# Editing a nanobody against a Spartinivicinus DUF6916 family protein

Target sequence: MLATLTHQDFNKEINTPFIIKTNKSELILELAEVKVLRKAQGENQRDQFSLLFKGDAECFLPQQIYQLNHEIMGELSLFLVPVGRDHQSDHIQEGAYLYEAVFT

Starting nanobody: QVQLQESGGGLVQAGGSLRLSCAASGSISSFFLTGWYRQAPGKEREFVAGIYNLDYTIYADSVKGRFTISRDNDTVYLQMNSLKPEDTAVYYCAAIEAEGGAAGEATEYWGQGTQVTVSS

In silico complex, binder last:
């Protein structure tokens, strides 16, 4: 399941929504970036990579495991770490929370 | 089952340094993520620094350039320099064991925490 997913699988889904359902609402995380961290050293290992998700500017997700649902990739349990806000130079008025998931 | 024990906390003046240590009762070198978190009164626990099992280190923006995480076998360290009053918090060591990735099999181990107080 997660052990068989690769960065190429997620590259196809950049800019698509991953949904977290809570008891009162749905929270949308957009997959913003896929980054290769380390190339595989053997045939039975995948490349290690990270995903960067862009969330809402108003709703903060504390670090924990979240159940994400995606139209193509299905149900994923990901450990998300809040790593900052999206304050790219042209968006002073809006800073979405950013979250990282690492696949090892 | 792994038990984590933090040490090295205390009272320090602003600009000072502390080194936190986290000793594990078992092997944690292959764990998905080992690292440090902190919680100030009335605030959510926040990530500080971590080492993934691929030697990838990550820091919260608020501590970059001041804090350094490292690991020696099954002991994880946090060197905290140029401390500020806003670094005052209980610091927790954590180790995350994930089987076959992070798919529902992740187990989190947390220490009891060590108080860091930075006076101005």
């Amino acid at each position: 399941m997660l052990a068989t997913l690769t960065h190429q699988d997620f590259n196809k889904e950049i800019n698509t929504p991953f949904i977290i359902k809570t008891n009162k609402s749905e929270l949308i995380l957009e997959l913003a970036e896929v980054k290769v961290l380390r190339k595989a050293q053997g045939e039975n290992q995948r490349d290690q990579f990270s995903l960067l998700f862009k969330g809402d500017a108003e709703c903060f997700l504390p670090q924990q495991i979240y159940q994400l649902n995606h139209e193509i990739m299905g149900e994923l349990s990901l450990f998300l770490v809040p790593v900052g806000r999206d304050h790219q130079s042209d968006h002073i008025q809006e800073g979405a929370y950013l979250y990282e998931a690492v696949f090892t | 089952q792994v038990q984590l024990q933090e040490s090295g906390g205390g009272l320090v003046q602003a600009g000072g340094s502390l080194r936190l240590s986290c000793a594990a009762s078992g092997s944690i070198s292959s764990f998905f993520l080992t690292g440090w978190y902190r919680q100030a009164p009335g605030k959510e626990r926040e990530f500080v620094a971590g080492i993934y099992n691929l030697d990838y280190t990550i820091y919260a923006d608020s501590v970059k350039g001041r804090f350094t995480i490292s690991r020696d076998n099954d002991t994880v360290y946090l060197q905290m320099n140029s401390l500020k009053p806003e670094d005052t918090a209980v610091y927790y060591c954590a180790a995350i064991e994930a089987e076959g990735g992070a798919a529902g099999e992740a187990t989190e181990y947390w220490g009891q925490g060590t108080q860091v107080t930075v006076s101005s």

The site lies mostly on the target's strands, where hydrophobic L37, I65, F79, V81, V102 and F103 mix with polar Q48, S77 and E100. Numbering is sequential along each chain, not by an antibody scheme.

All structures and binding effects here are computed, and would need experiments to confirm them. Each variant is made from, and compared with, the best design so far, called the parent. The first parent is the starting nanobody, which has no reliable pose on the target.

## Variant 1

Q: Would Y52V with L54E be predicted to mature affinity?

A: No, predicted affinity erodes, so the parent stays. The binder's CDR2 loses an aromatic ring and gains a negative charge. Neither design docks reliably, so contacts cannot explain the loss.

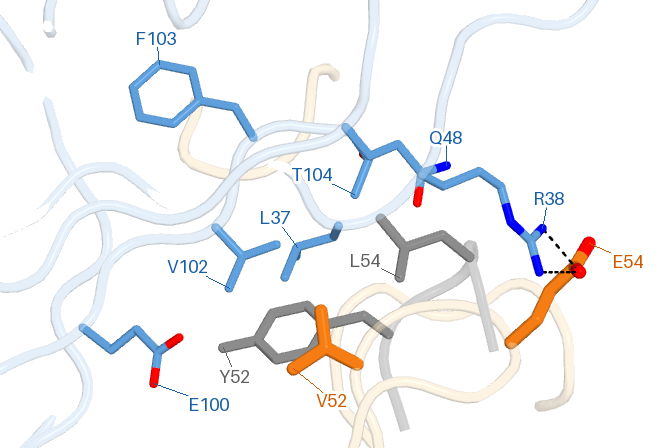
Binder edits L54E and Y52V near target L37, Q48 and V102, with old side chains gray, new ones orange and target residues blue. Each close-up shows one of several predicted models, with close polar atoms joined by dashes; the discussion ignores those that don't recur across predictions.

## Variant 2

Q: Is L33I with D55E predicted to strengthen or weaken binding?

A: It is predicted to weaken it, and is dropped. Both edits are conservative, moving a branch point in CDR1 and lengthening an acid in CDR2. The pose remains uncertain.

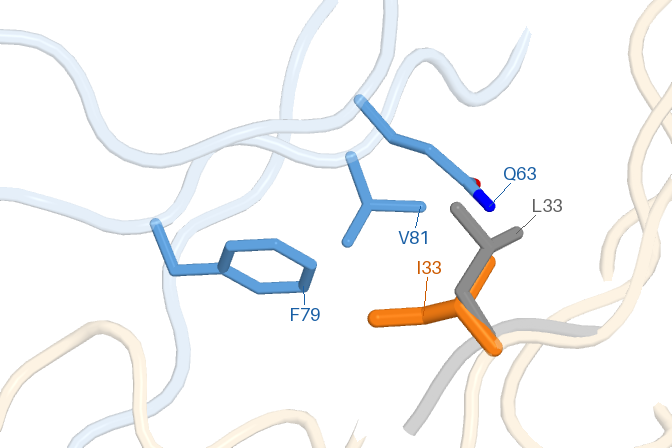
L33I near target Q63, F79 and V81, with the parent overlaid on the variant's pose.

## Variant 3

Q: Is L54Y with A103Y likely to harm binding?

A: Yes, harm is predicted, and neither edit is kept. Tyrosines in CDR2 and CDR3 add aromatic surface, but no dependable pose emerges.

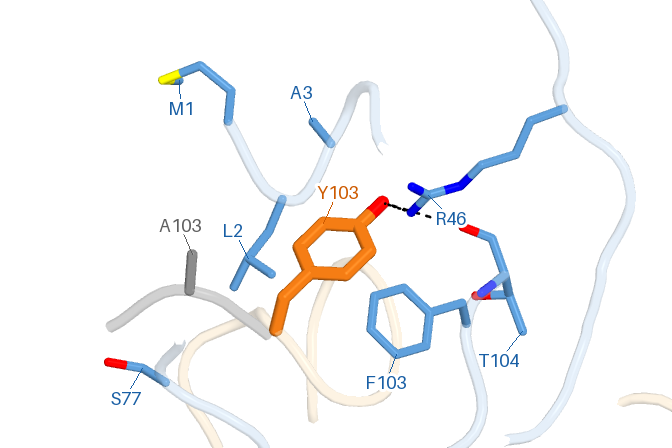
A103Y near target L2, A3 and F103.

## Variant 4

Q: Would you expect Y56M with G100R to loosen the binder's hold?

A: Yes, the modelled hold loosens, so the parent stands. CDR2 loses a ring and hydroxyl, while CDR3 trades flexible glycine for a long, positive side chain. No trustworthy contacts show which matters.

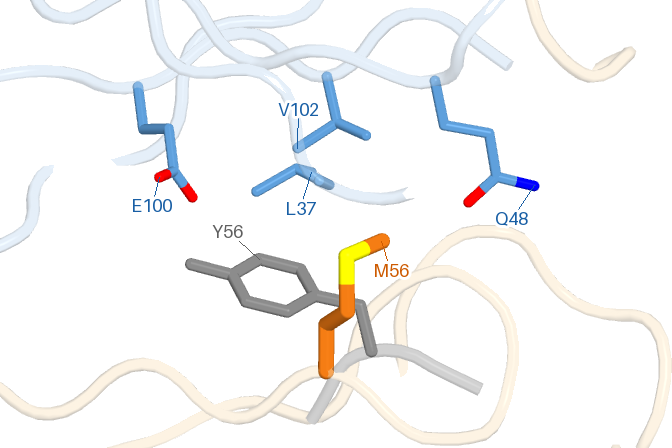
Y56M near target L37, E100 and V102.

## Variant 5

Q: Which direction does predicted binding move with N53H, D55E and Y56R?

A: Downward in the prediction, and all three are discarded. They make CDR2 more positive without settling where the binder sits.

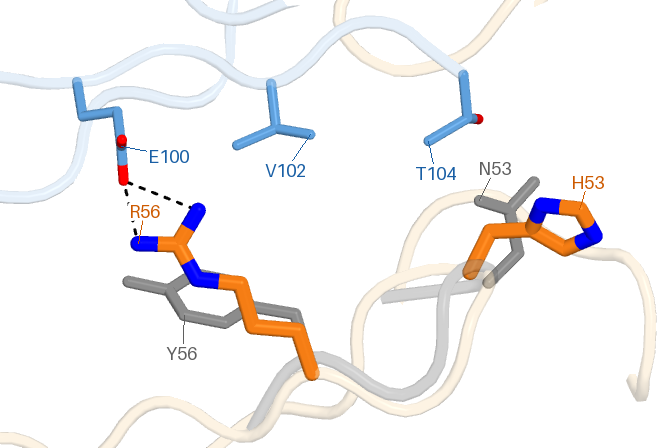
Y56R and N53H near target E100, V102 and T104, with the parent overlaid.

## Variant 6

Q: Would Y52H with G101Y be expected to mature affinity?

A: No, computed affinity erodes, and the parent remains. CDR2 gets a smaller, more polar ring and CDR3 a bulky one. Their placement is too uncertain to explain the result.

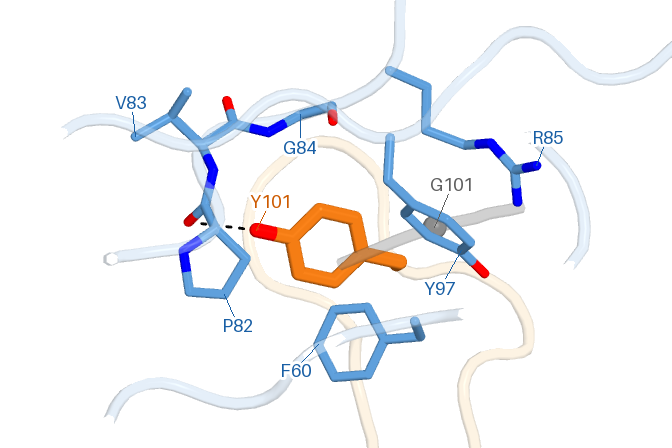
G101Y near target P82, V83 and R85, with the parent overlaid.

## Variant 7

Q: Are Y56K, A103I and A106V predicted to strengthen or weaken binding?

A: They are predicted to weaken it, and are set aside. A lysine in CDR2 and larger hydrophobic side chains in CDR3 leave the pose unresolved.

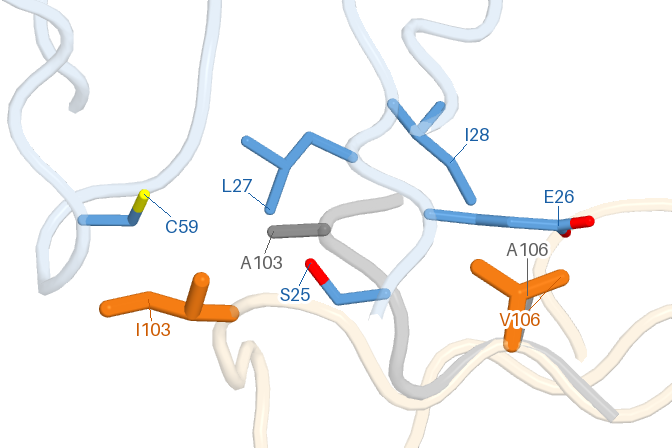
A103I and A106V near target E26, L27 and I28, with the parent overlaid.

## Variant 8

Q: Is F32T with E108F likely to harm binding?

A: Yes, the pair is predicted to be harmful and is dropped. CDR1 gives up a ring, and CDR3 gains one in place of an acid. There is no reliable interface to interpret.

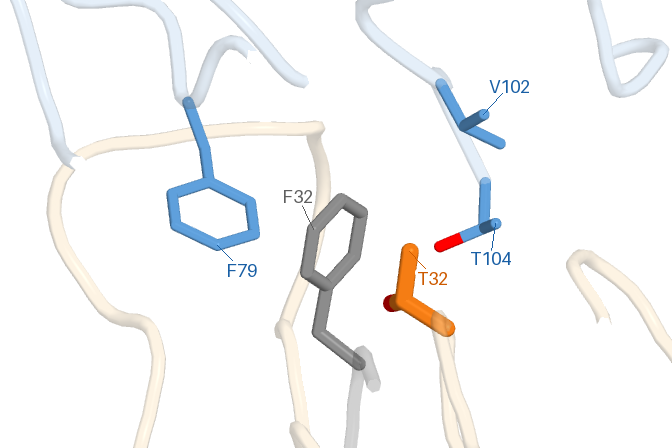
F32T near target F79, V102 and T104.

## Variant 9

Q: Would you expect L54R with A102Y to loosen the hold?

A: Yes, the predicted hold loosens, so the parent stays. CDR2 gains a positive charge and CDR3 an aromatic side chain, but neither has a definite partner on the target.

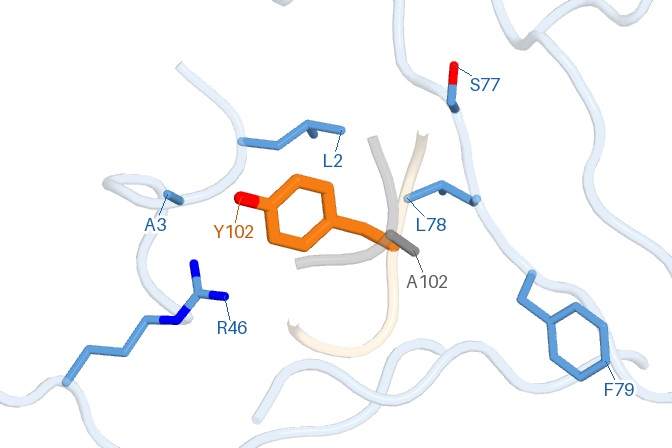
A102Y near target L2, A3 and L78.

## Variant 10

Q: Which direction does modelled binding move with L33I and A103K?

A: Modelled binding moves downward, and neither edit is kept. A subtle CDR1 reshaping accompanies a new CDR3 charge. Without a settled pose, the cause is unclear.

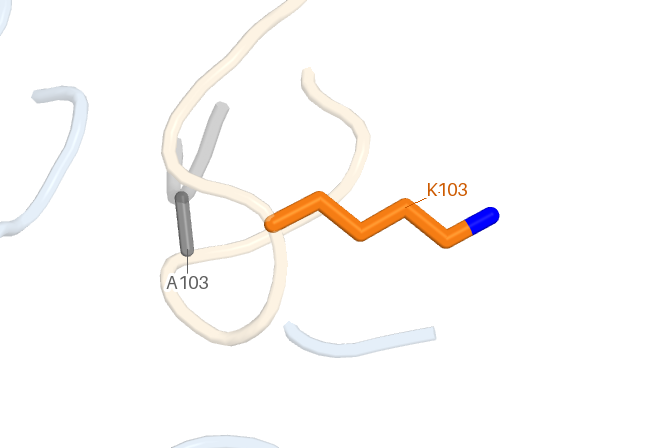
A103K with the parent overlaid and no target residue close enough to draw.

## Variant 11

Q: Would L33Y, G100I and A102Y be predicted to mature affinity?

A: No, predicted affinity stays about flat, and the parent is retained. The extra bulk in CDR1 and CDR3 yields no convincing pose.

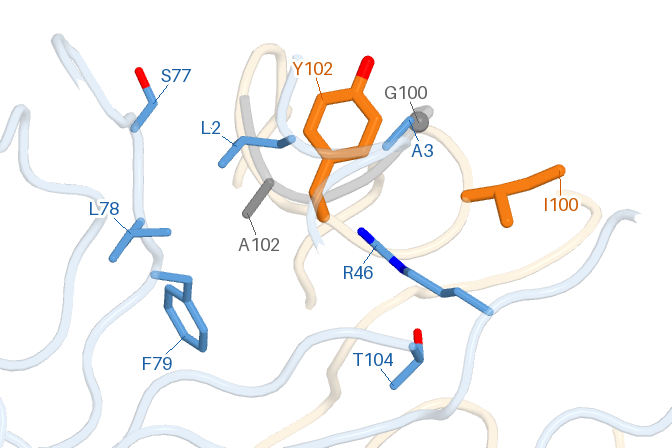
A102Y and G100I near target A3, F79 and T104.

## Variant 12

Q: Are D55S, Y56K and E108T predicted to strengthen or weaken binding?

A: They are predicted to weaken it, and are discarded. Removing two acids and adding a lysine makes CDR2 and CDR3 more positive, but docking remains uncertain.

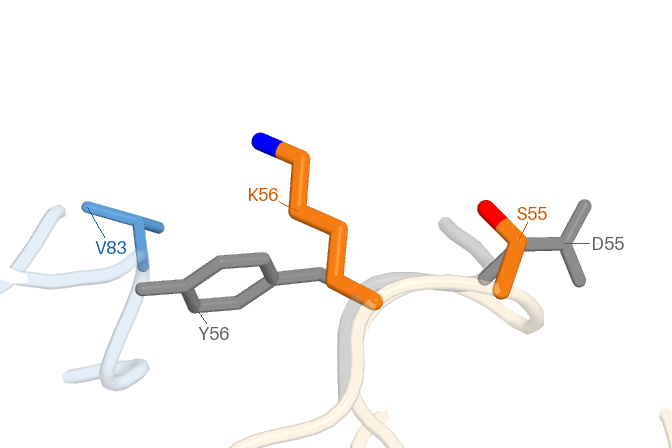
Y56K and D55S near target V83, with the parent overlaid.

## Variant 13

Q: Is L54N with A102Y likely to harm binding?

A: No, it is predicted to be beneficial, and becomes the parent. The binder now has a credible pose. In CDR2, its N54 hydrogen-bonds to target Q48 and rests against target Q48 and T104. In CDR3, its Y102 lies against target L2 and A3.

Variant 9 differs only in having arginine at position 54, so asparagine is preferred there when Y102 is present. A short, neutral amide plausibly pairs better with the target's glutamine. Whether L54N would suffice alone is untested.

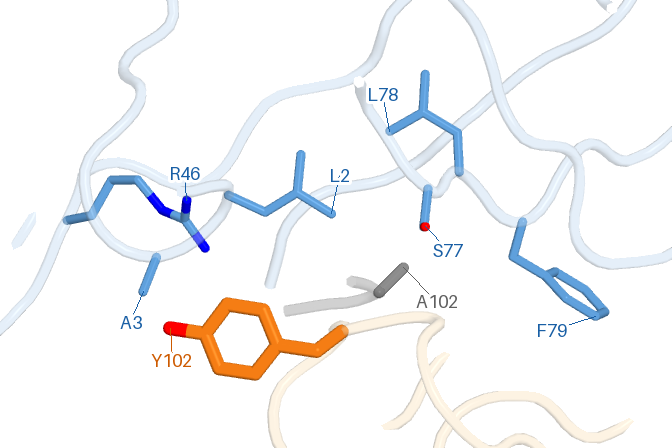
A102Y near target L2, A3 and L78.

## Variant 14

Q: Would you expect Y52F with G101A to loosen the hold?

A: No, the predicted hold tightens, and both edits carry forward. Binder position 52 in CDR2 meets target V102 with or without its hydroxyl, suggesting that the ring supplies the contact.

In CDR3, binder G101 only grazes target V102 and T104, whereas alanine contacts target F103 and forms a main-chain hydrogen bond with target F79. Binder F32 also gains contact with that F79. Alanine may steady the loop against the strand, though the edits are not tested separately.

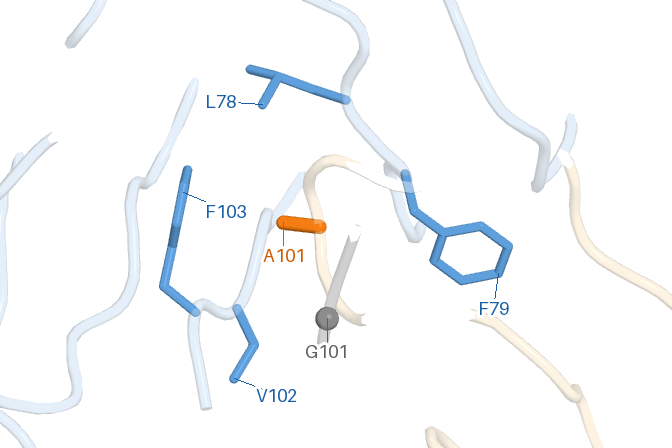
G101A near target F79, V102 and F103, with the parent overlaid.

## Variant 15

Q: Which direction does predicted binding move with F52M and Y56F?

A: Predicted binding moves sharply downward, so the parent stays. In the parent's CDR2, F52 sits against target V102, while Y56 hydrogen-bonds to target K35 and E100 and also touches target L37 and V102. The variant has no reliable pose. Losing both a rigid ring at 52 and the hydroxyl at 56 may undermine this anchor.

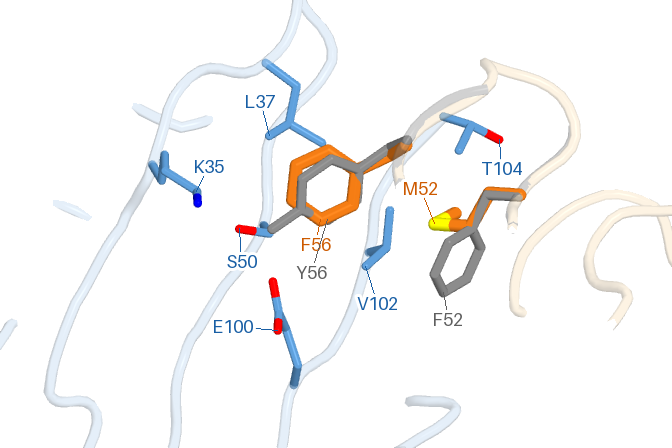
Y56F and F52M laid onto the parent's pose near target K35, E100 and V102.

## Variant 16

Q: Would Y102R with A103I be expected to mature affinity?

A: No, computed affinity erodes severely, and the pair is dropped. In the parent's CDR3, Y102 rests on target F103, and the backbone of binder A103 hydrogen-bonds to target S77. After the edits, the binder cannot be placed confidently. Charged arginine may suit that hydrophobic contact poorly, although isoleucine's bulk could also contribute.

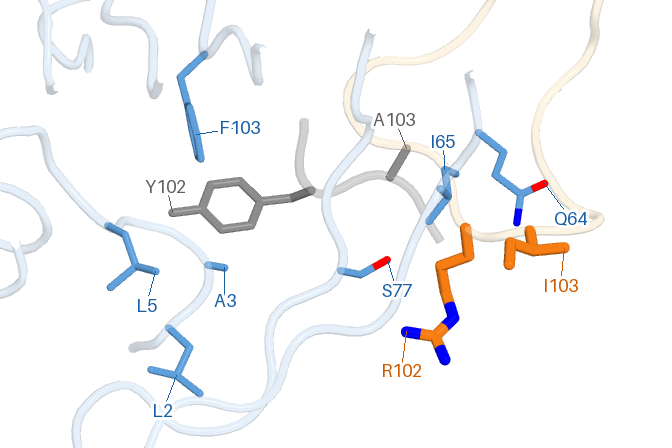
Y102R and A103I laid onto the parent's pose near target I65, S77 and F103.

## Variant 17

Q: Is N54I with Y56F predicted to strengthen or weaken binding?

A: It is predicted to weaken it, so the parent remains. Binder I54 still touches target Q48 and T104 but cannot make asparagine's hydrogen bond to Q48. Binder F56 keeps contact with target L37 and V102 but loses the bonds to target K35 and E100. Binder N53 also loses its bond to target T104.

Much of the packing survives, so CDR2 appears to need its polar groups too. Because the pose survives Y56F here, F52M probably contributes to the larger loss in variant 15.

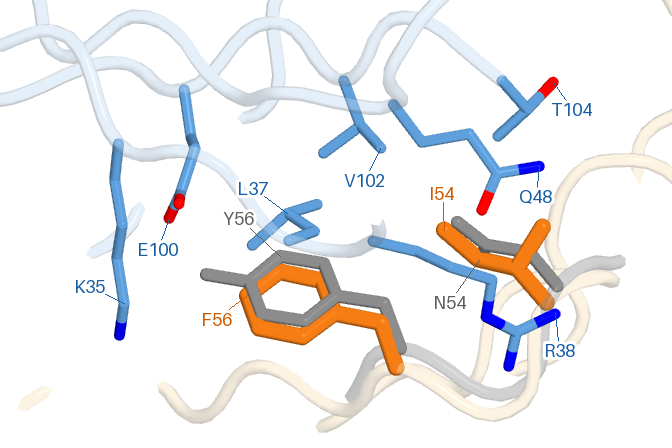
Y56F and N54I near target K35, Q48, E100 and T104.

## Variant 18

Q: Is A103V with A106I likely to harm binding?

A: No, a benefit is predicted, and this becomes the parent. Both edits enlarge CDR3 alanines. Binder position 106 contacts target I65 and F79 before and after, and isoleucine may cover that hydrophobic patch more fully. Binder position 103 loses its backbone bond to target S77 and has no consistent contact as valine. The contacts point toward I106, but no variant isolates it.

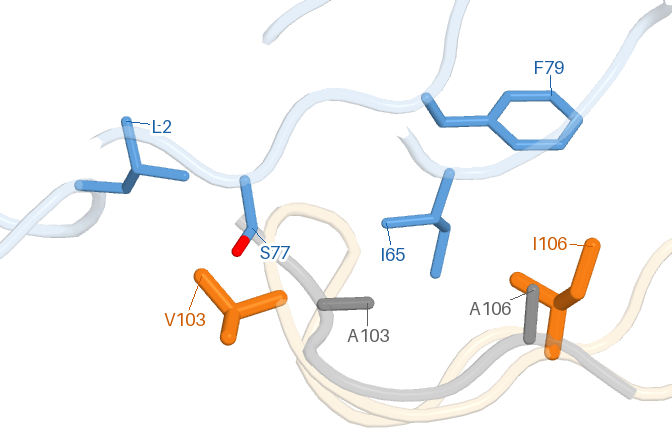
A106I and A103V near target I65, S77 and F79.

## Variant 19

Q: Would you expect F32Y, G100N and G104I to loosen the hold?

A: No, the modelled hold tightens greatly, and all three are kept. In CDR1, binder Y32 retains the contact with target F79, adds one with target V102 and hydrogen-bonds to that valine's backbone, presumably through its new hydroxyl.

In CDR3, binder N100 meets target F103, where glycine has no steady partner. Binder position 104 only brushes target I65 as glycine, and target I65 and S77 as isoleucine. Nearby, binder A101 gains contact with target A101 and a main-chain bond with target V102, while binder Y102 reaches target L5. Replacing two glycines may help organize the loop, but the gain belongs to the edits jointly.

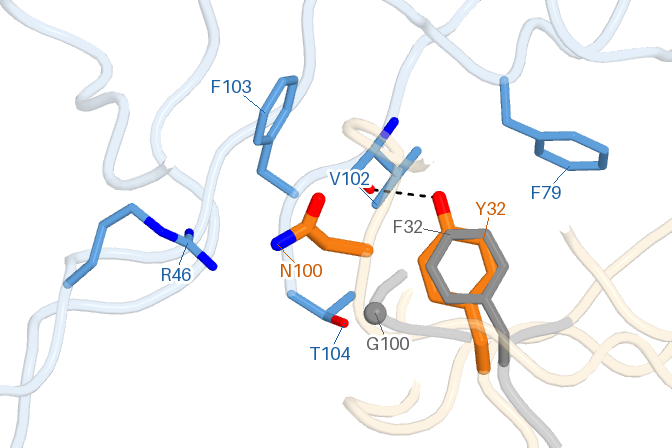
F32Y and G100N near target F79, V102 and F103.

## The resulting design

Variant 19 is the best overall, with far stronger predicted binding than the start. It carries F32Y, Y52F, L54N, G100N, G101A, A102Y, A103V, G104I and A106I.

Final sequence: QVQLQESGGGLVQAGGSLRLSCAASGSISSFYLTGWYRQAPGKEREFVAGIFNNDYTIYADSVKGRFTISRDNDTVYLQMNSLKPEDTAVYYCAAIEAENAYVIEITEYWGQGTQVTVSS

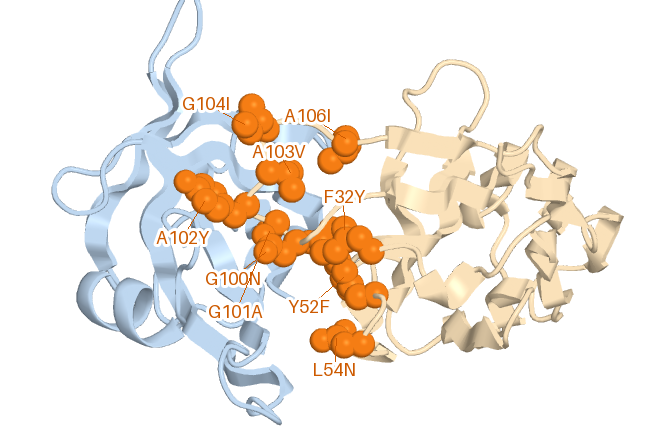
The final complex, with the target pale blue, the binder pale orange and side chains that differ from the start as orange spheres.

## What this target wants

The predictions favor hydrophobic cover over the target's strands, supported by well-placed hydrogen bonds. Aromatic rings at binder positions 32 and 52 meet target V102, while binder Y32, I96 and I106 gather around target F79. Unedited binder residues extend the interface: F47 and I58 contact target V81, Y37 bonds to target Q63, and D61 bonds to target V83 and H87.

In CDR2, they favor asparagines at 53 and 54, facing target T104 and Q48, and tyrosine at 56, whose ring packs while its hydroxyl can reach target E100.

In CDR3, they favor a small alanine at 101, pairing its backbone with target F79 and V102, and tyrosine at 102, among target A3, L5, L76, L78 and F103. In the final complex, binder V103 also touches target I65 and pairs its backbone with target S77.

The predictions argue against stripping CDR2's hydrogen-bonding groups or replacing the rings at binder positions 52 and 102. Every variant introducing lysine or arginine also fares worse. Since the edits all come in combinations, these cautions are inferences about individual positions.